# Mutating a nanobody against the C-terminal domain of DHX58

A glutamate projects from a cysteine-bearing loop of the target, the RLR C-terminal regulatory domain of the human ATP-dependent RNA helicase DHX58. Around it lie exposed backbone, hydrophobic side chains and basic residues, and together they form the site for our binder, a nanobody (VHH). All structures and changes in binding described here come from computation, not measurement.

Target sequence: QRENQRQQFPVEHVQLLCINCMVAVGHGSDLRKVEGTHHVNVNPNFSNYYNVSRDPVVINKVFKDWKPGGVISCRNCGEVWGLQMIYKSVKLPVLKVRSMLLETPQGRIQAKKWSRVPFSVPDFDFLQHCA

Starting nanobody: EVQLVESGGGVVQPGGSLRLSCAASGFTFSPPTMYWYRQAAGIERELIASIRSDGRTYYVDSVKGRFTISRDNSENTMYLQMNSLRAEDTGLYYCAATVLDPNSPDWLNKYWGQGTLVTVSS

A model of the two together, with the target as the first chain:
């Protein structure tokens, strides 16, 4: 096995598709990593592609200092993508990578963990986002 | 433990009808979305319909107008009414559900049933 030879793409060459119905819903360049683990889409137009439900409260150590929001699901097919959460008063759609099909220059990729995607996701910059 | 149990499969002639059921248990919150998939021999499992907890539905084109998905959130049971069945509908039908666990580091998962066989043959 040769993990150091995994291909890496610039995030701007990655398109996000719903894993279930394959509708194009976003762009890799809109992804940000919060607290080193949670992946969010910071494009304000991303909300055009999903519905947010009234939701159970998600309170555990994984979302420490976040406030709960709703379940995010594909507007076309209802596939659940993650949760809308509130981080420092900002609503952020937190995504599970297994809900996304990743279209790259080398084809469509399905990953089970964000750590296994063939691109680097930049850290979320709260001050820049809110400036 | 999350469990999904399908029932209602069987053998039916073309043009016939069947009603599948999926009983879901073992979760804290009603699943946000439940799904029916089918798998014909030698082919990957394909989504055929889904239903959200608010009742909104989705169907692939090949089953629109023939299949109806429904759910009873109070019983956590989902149904698939299949009408005007064709030979091409033969396959193993799987129930799936997305389950939220707010107290787990793996807070969002999709679970699958064992499948129920539908055979459409003359």
């Amino acid at each position: 096995q040769r993990e150091n030879q995994r291909q890496q793409f610039p995030v701007e060459h990655v398109q996000l598709l719903c894993i279930n119905c394959m509708v194009a819903v976003g762009h890799g360049s809109d992804l940000r990593k919060v607290e080193g683990t949670h992946h969010v889409n910071v494009n304000p137009n991303f909300s055009n592609y999903y519905n947010v439900s009234r939701d159970p409260v998600v309170i555990n150590k994984v979302f420490k200092d976040w406030k709960p929001g709703g379940v995010i699901s594909c507007r076309n097919c209802g596939e659940v993508w993650g949760l809308q959460m509130i981080y420092k008063s900002v609503k952020l759609p937190v995504l599970k990578v297994r809900s996304m099909l990743l279209e790259t220059p080398q084809g469509r990729i399905q990953a089970k963990k964000w750590s296994r995607v063939p691109f680097s996701v930049p850290d979320f910059d709260f001050l820049q986002h809110c400036a | 433990e999350v469990q999904l149990v399908e029932s209602g499969g069987g053998v039916v002639q073309p043009g016939g009808s069947l009603r599948l059921s999926c009983a879901a248990s073992g979760f804290t919150f009603s699943p946000p979305t439940m799904y029916w998939y089918r798998q014909a021999a030698g082919i990957e499992r394909e989504l055929i319909a889904s239903i959200r907890s608010d009742g909104r539905t989705y169907y692939v084109d090949s089953v629109k107008g023939r299949f109806t998905i429904s759910r009873d959130n109070s019983e956590n049971t989902m149904y698939l009414q299949m009408n005007s069945l064709r030979a091409e509908d033969t396959g193993l039908y799987y129930c799936a559900a997305t389950v939220l666990d707010p107290n787990s580091p793996d807070w969002l998962n999709k679970y699958w049933g064992q499948g129920t066989l539908v055979t459409v043959s003359s």

Numbering runs sequentially along each chain and follows no antibody scheme. The glutamate is target E79. In the starting model it forms a salt bridge with binder K110 and a hydrogen bond with binder Y35, while binder T33 and S50 bond to the target backbone just before it. In CDR3, binder W107 lies among hydrophobic target residues, including F63, L83 and V94, and binder D106 pairs with target K96 and R98.

Each variant makes one mutation in the template, the best design so far, and is compared with it.

## T98L

Binding after T98L is predicted to be far weaker. Binder T98, at the base of CDR3, rests against target V80, and with leucine there the model finds no reliable placement for the nanobody. Leucine might seem a natural partner for valine, but it is larger than threonine and probably does not fit. The starting design remains the template.

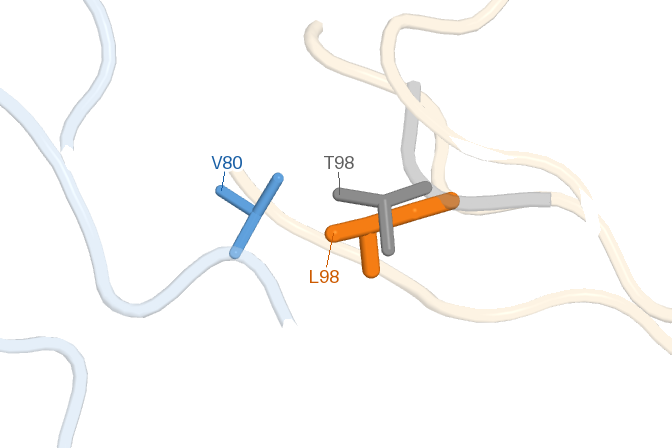
Binder T98L beside target V80, with the old side chain gray, the new one orange and the target's residues blue, as in all close-ups. Throughout, dashed lines are the polar contacts of just the one model drawn; the text goes by what most predictions agree on, which may be fewer bonds.

## N109E

The N109E variant's predicted affinity for the target increases. In CDR3, binder N109 hydrogen-bonds to target R98, and glutamate turns this into a salt bridge. The charge pairing apparently outweighs the loss of a backbone hydrogen bond from binder L108 to the same arginine. This variant becomes the template.

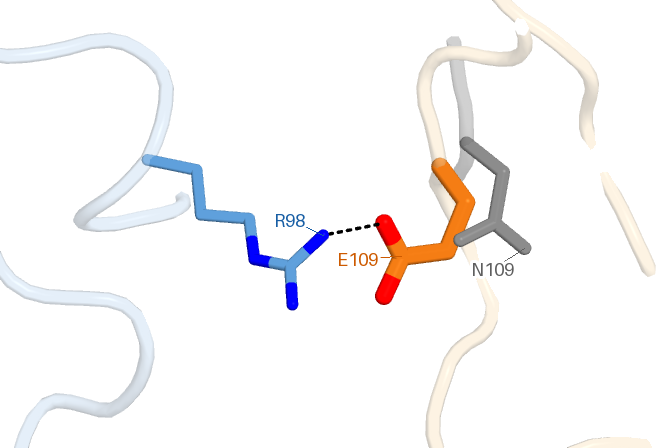
Binder N109E with target R98.

## K110N

If K110N is tested, it is expected to come out far behind the template. Binder K110, near the end of CDR3, supplies the positive partner for target E79. Asparagine is shorter and neutral, so it cannot make that salt bridge, and the modelled complex becomes uncertain. This suggests that the pair helps anchor the nanobody. K110 stays.

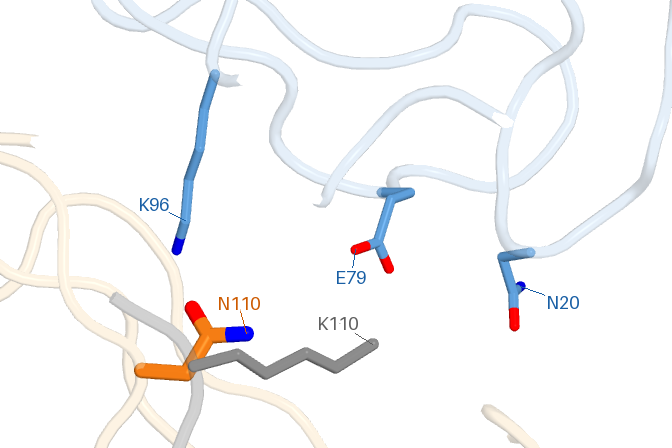
Binder K110N with target N20, E79 and K96.

## N103S

Under N103S, predicted binding to the target is essentially unaffected. Binder N103, in the middle of CDR3, leans against target K61, whereas the serine variant reaches it through a backbone hydrogen bond. One modest contact seems to replace another, and small gains elsewhere bring no clear benefit. The template is unchanged.

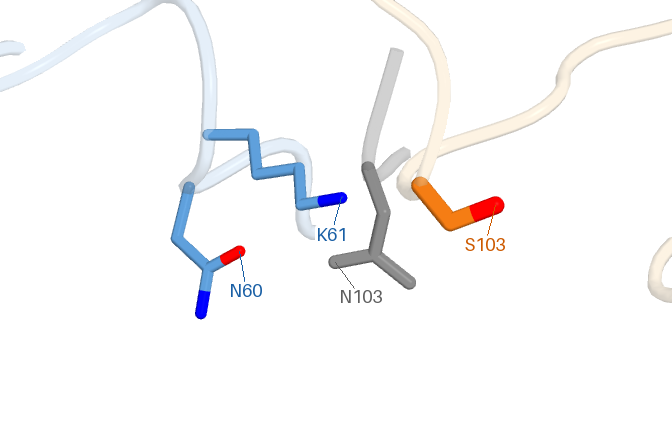
Binder N103S with target N60 and K61.

## E109D

Binding after E109D is computed to be about the same. The shorter acid in CDR3 keeps the salt bridge to target R98 and also lies against it. Binder D106 regains salt bridges to target K96 and R98, while binder T33 loses its bond to the backbone of target G78. Charge appears to matter more than length at position 109, and the template keeps glutamate.

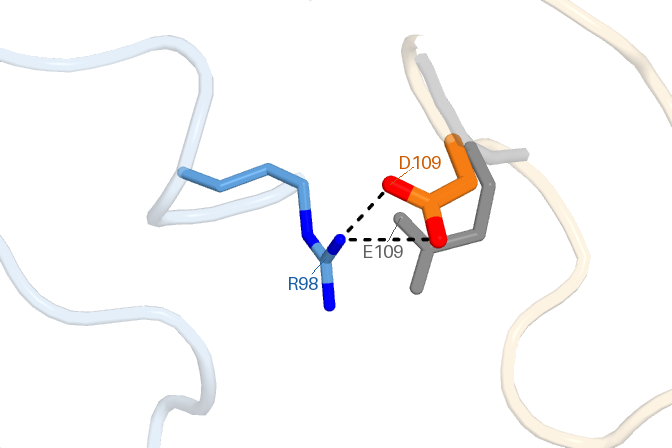
Binder E109D with target R98.

## Y58L

The Y58L variant's modelled affinity decreases. The ring of binder Y58, in CDR2, covers target N76 and C77, but leucine reaches only C77. Binder T33 and S50 also lose their hydrogen bonds to the backbone of this target loop. The flat ring may help seat the loop against its other partners, and tyrosine is retained.

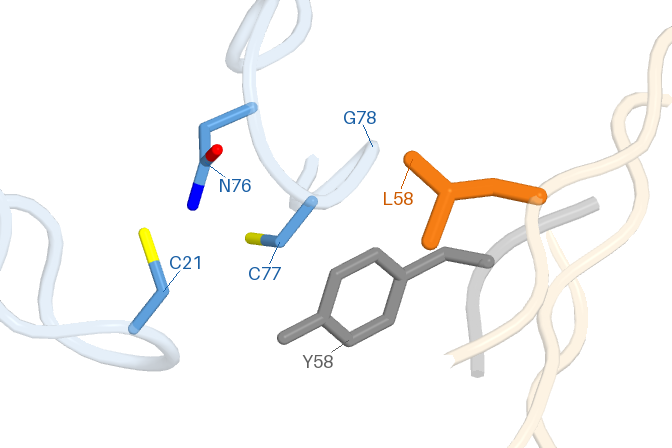
Binder Y58L with target C21, N76, C77 and G78.

## D106I

If tested, D106I is predicted to fall far behind the template. In the template, binder D106 in CDR3 only grazes target K96, as does isoleucine, so direct contacts do not explain the drop. However, binder W107 loses contact with target V62, G82 and K96. A branched hydrophobe may distort CDR3, and it also removes a negative charge near basic target residues. D106 stays.

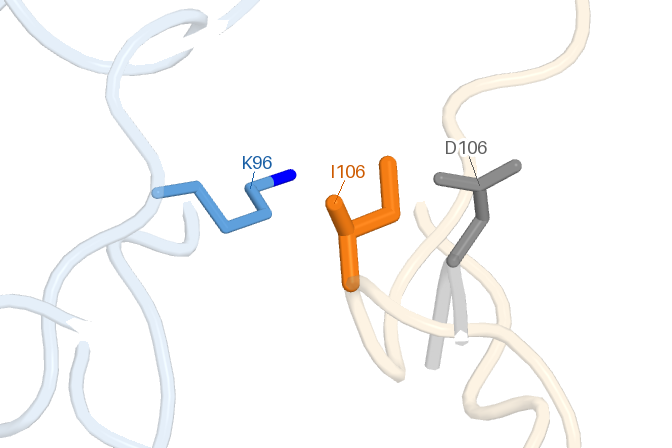
Binder D106I with target K96.

## N103E

Under N103E, computed binding is about unchanged. The glutamate in CDR3 still lies against target K61 and adds a hydrogen bond to target N60, but forms no salt bridge with the lysine. Meanwhile, target E79 trades its hydrogen bond with binder Y35 for one with binder Y37. Placing opposite charges close together does not guarantee a gain, and the template keeps N103.

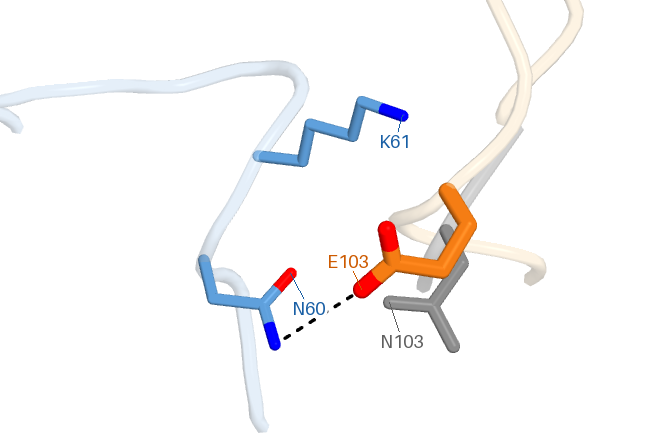
Binder N103E with target N60 and K61.

## S104L

Binding after S104L is predicted to be much the same. Binder S104, in CDR3, only brushes target V62, and leucine finds no lasting partner. A hydrophobic side chain generally helps when it is buried, and this one appears to have nothing to cover. The mutation is not carried forward.

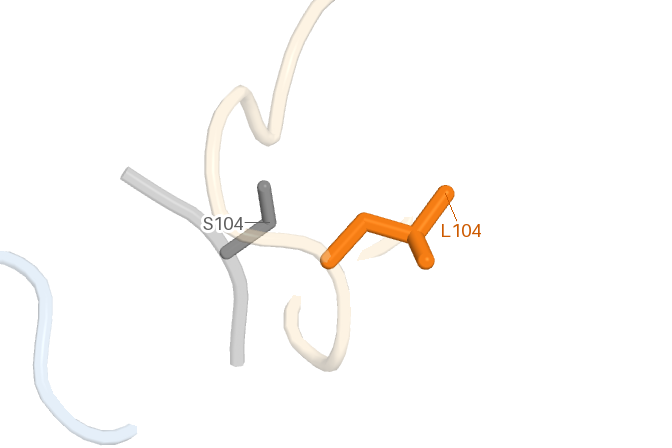
Binder S104L, with no target residue close enough to draw.

## T98S

The T98S variant's predicted affinity increases. Serine lacks threonine's methyl group but keeps the contact with target V80 at the base of CDR3, and binder P32 in CDR1 now meets that valine too. The smaller residue plausibly lets the loops settle around it, which fits the poor result with leucine. The new template carries N109E and T98S.

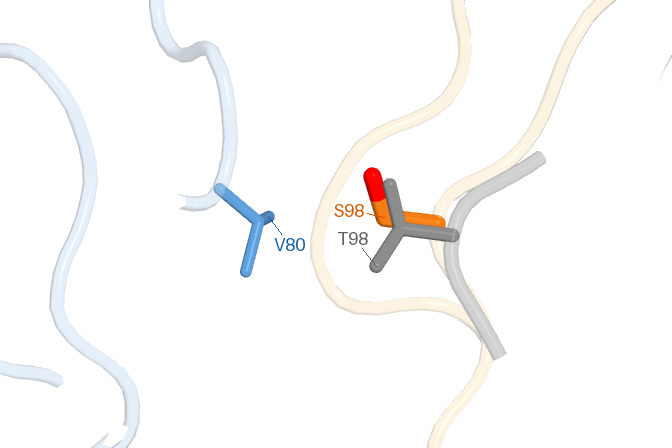
Binder T98S with target V80.

## N103Q

If N103Q is tested, it is expected to come out about level with the template. Here binder N103 has only a faint contact with target K61, and the glutamine variant makes a backbone hydrogen bond to target N60. Elsewhere, binder F29 gains contact with target P56 and V58, while binder L100 leaves target V57. Such exchanges seem to cancel, and the template stands.

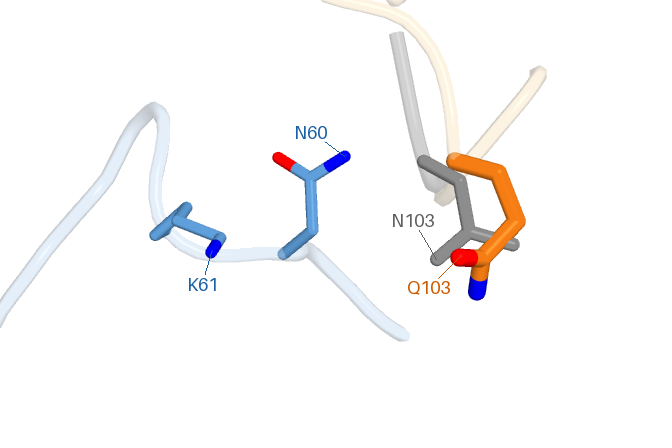
Binder N103Q with target N60 and K61.

## S30I

Under S30I, modelled binding is essentially unaffected. Binder position 30 lies in CDR1, yet neither serine nor isoleucine makes a consistent contact with the target. Its neighbour F29 picks up target V57 without evident benefit. A residue can belong to a CDR without being part of the interface. The template keeps S30.

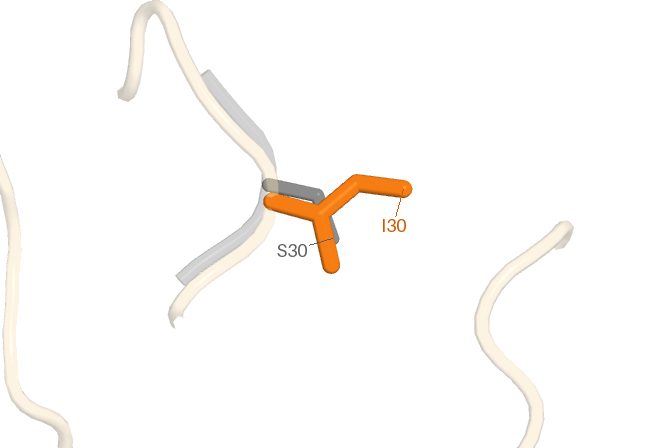
Binder S30I, with no target residue near enough to show.

## L108Y

Binding after L108Y is predicted to be stronger. Binder L108, in CDR3, touches target V80 and K96. Tyrosine keeps V80, extends to target V71 and makes a backbone hydrogen bond to K96, so the broader ring seems to suit this hydrophobic surface.

The surroundings adjust as well. Binder R52 gains a hydrogen bond to the backbone of target R75, and binder N103 one to target N60, although binder P32 gives up target V71. The benefit may therefore be partly indirect. L108Y joins T98S and N109E in the template.

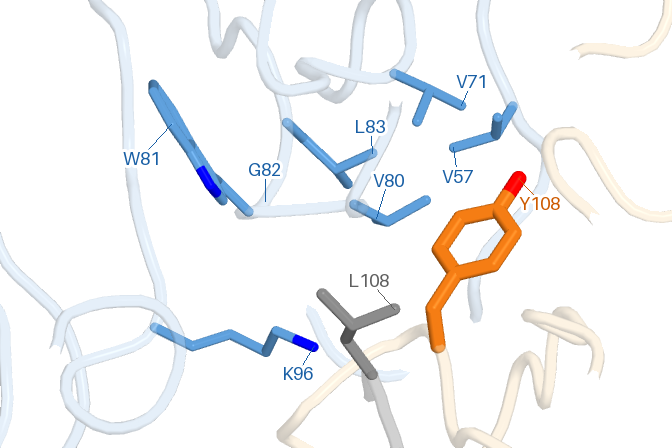
Binder L108Y among target residues including V71, V80 and K96.

## S98V

The S98V variant's computed affinity decreases. Valine still touches target V80, but binder R52 loses its hydrogen bonds to the backbone of target C74 and R75, along with its contact with G78. Extra bulk at the base of CDR3 may displace this target loop, and losing the hydroxyl could also matter. Both readings fit the leucine and threonine results. S98 stays.

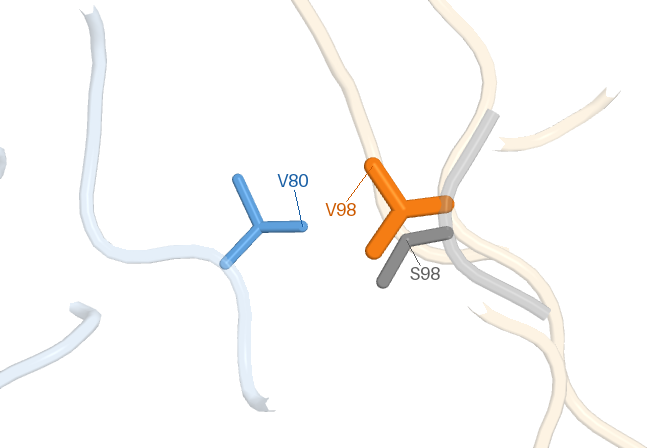
Binder S98V with target V80.

## Y58W

If tested, Y58W is predicted to come out behind the template. In CDR2, binder Y58 now touches target C21 as well as N76 and C77. Tryptophan, though larger, loses C21, and farther away binder D106 loses its salt bridge to target R98. Together with Y58L, this suggests a preference for tyrosine's particular shape or its hydroxyl. The template keeps Y58.

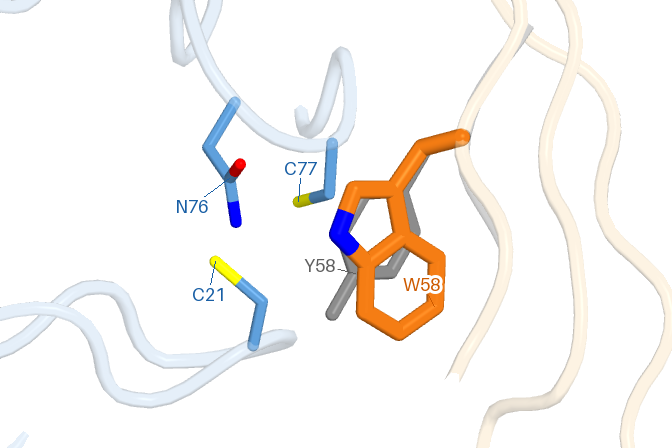
Binder Y58W with target C21, N76 and C77.

## N103Q with Y108 in place

Under N103Q, predicted binding is about the same as the template's. Binder N103 now hydrogen-bonds to target N60, whereas the longer glutamine only skims N60 and K61. That bond seems either to contribute little or to be offset by gains elsewhere, such as a bond from binder R56 to the backbone of target R75. Asparagine remains.

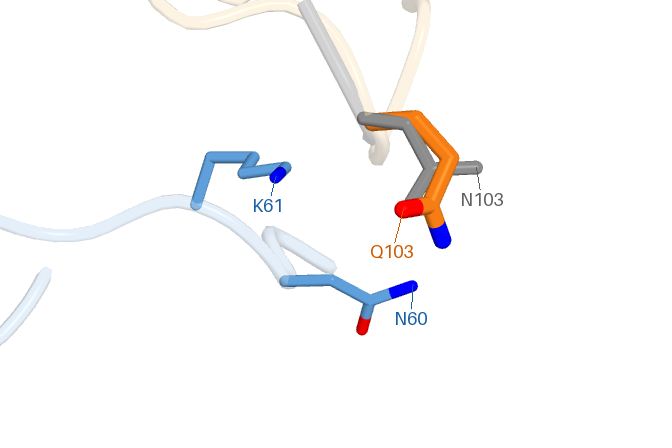
Binder N103Q shown beside target N60 and K61.

## P102D

Binding after P102D is modelled as far weaker. Binder P102, in CDR3, rests on target I59, and its backbone hydrogen-bonds to the backbone of target N60 and K61. Aspartate touches and bonds to N60 alone, and binder N103 loses its own bond to that residue. Proline's rigid ring probably holds CDR3 in a shape that pairs with the target backbone, while offering I59 a nonpolar surface. P102 stays.

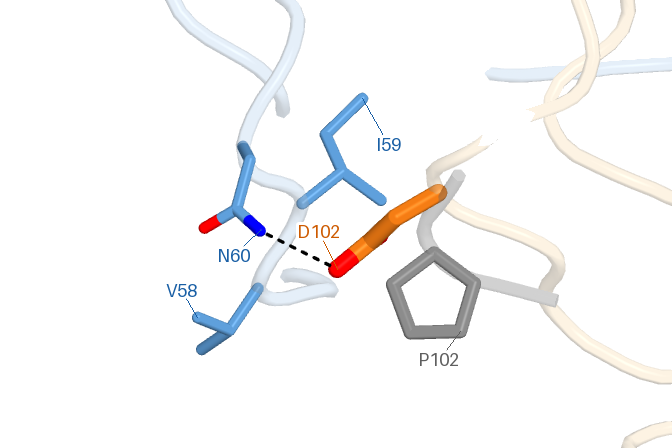
Binder P102D with target V58, I59 and N60.

## The design with T98S, L108Y and N109E

The best design carries T98S, L108Y and N109E, all in CDR3. It is predicted to bind far better than the starting nanobody, and its interface is modelled with confidence.

Final nanobody: EVQLVESGGGVVQPGGSLRLSCAASGFTFSPPTMYWYRQAAGIERELIASIRSDGRTYYVDSVKGRFTISRDNSENTMYLQMNSLRAEDTGLYYCAASVLDPNSPDWYEKYWGQGTLVTVSS

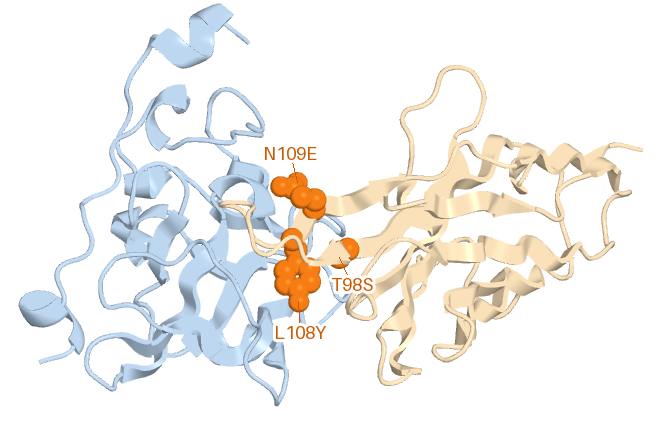
The whole final complex, with the target pale blue, the binder pale orange and the side chains that differ from the start as orange spheres.

## What this target wants from a binder

The predictions favor matched charges: lysine at binder position 110 for target E79, and either glutamate or aspartate at 109 for target R98. They also favor keeping binder D106 beside target K96 and R98.

On the hydrophobic surface, they favor a small serine at binder position 98 against target V80, and tyrosine at 108 across target V71 and V80. Binder W107 fills a pocket that includes target I59, F63, L83, M85 and V94. It looks central, although no variant tests it.

Along the target's loops, the models favor tyrosine at binder position 58, against target C21, N76 and C77, and proline at 102, against target I59 to K61. Binder T33, S50 and R52, also untested, hydrogen-bond to the target backbone between C74 and G78.

The predictions argue against a larger hydrophobe at binder position 98, leucine or tryptophan at 58, aspartate at 102, and giving up the charges at 106 or 110. Polar swaps at binder position 103 and hydrophobes at 30 or 104 are tolerated, but bring no predicted gain in binding.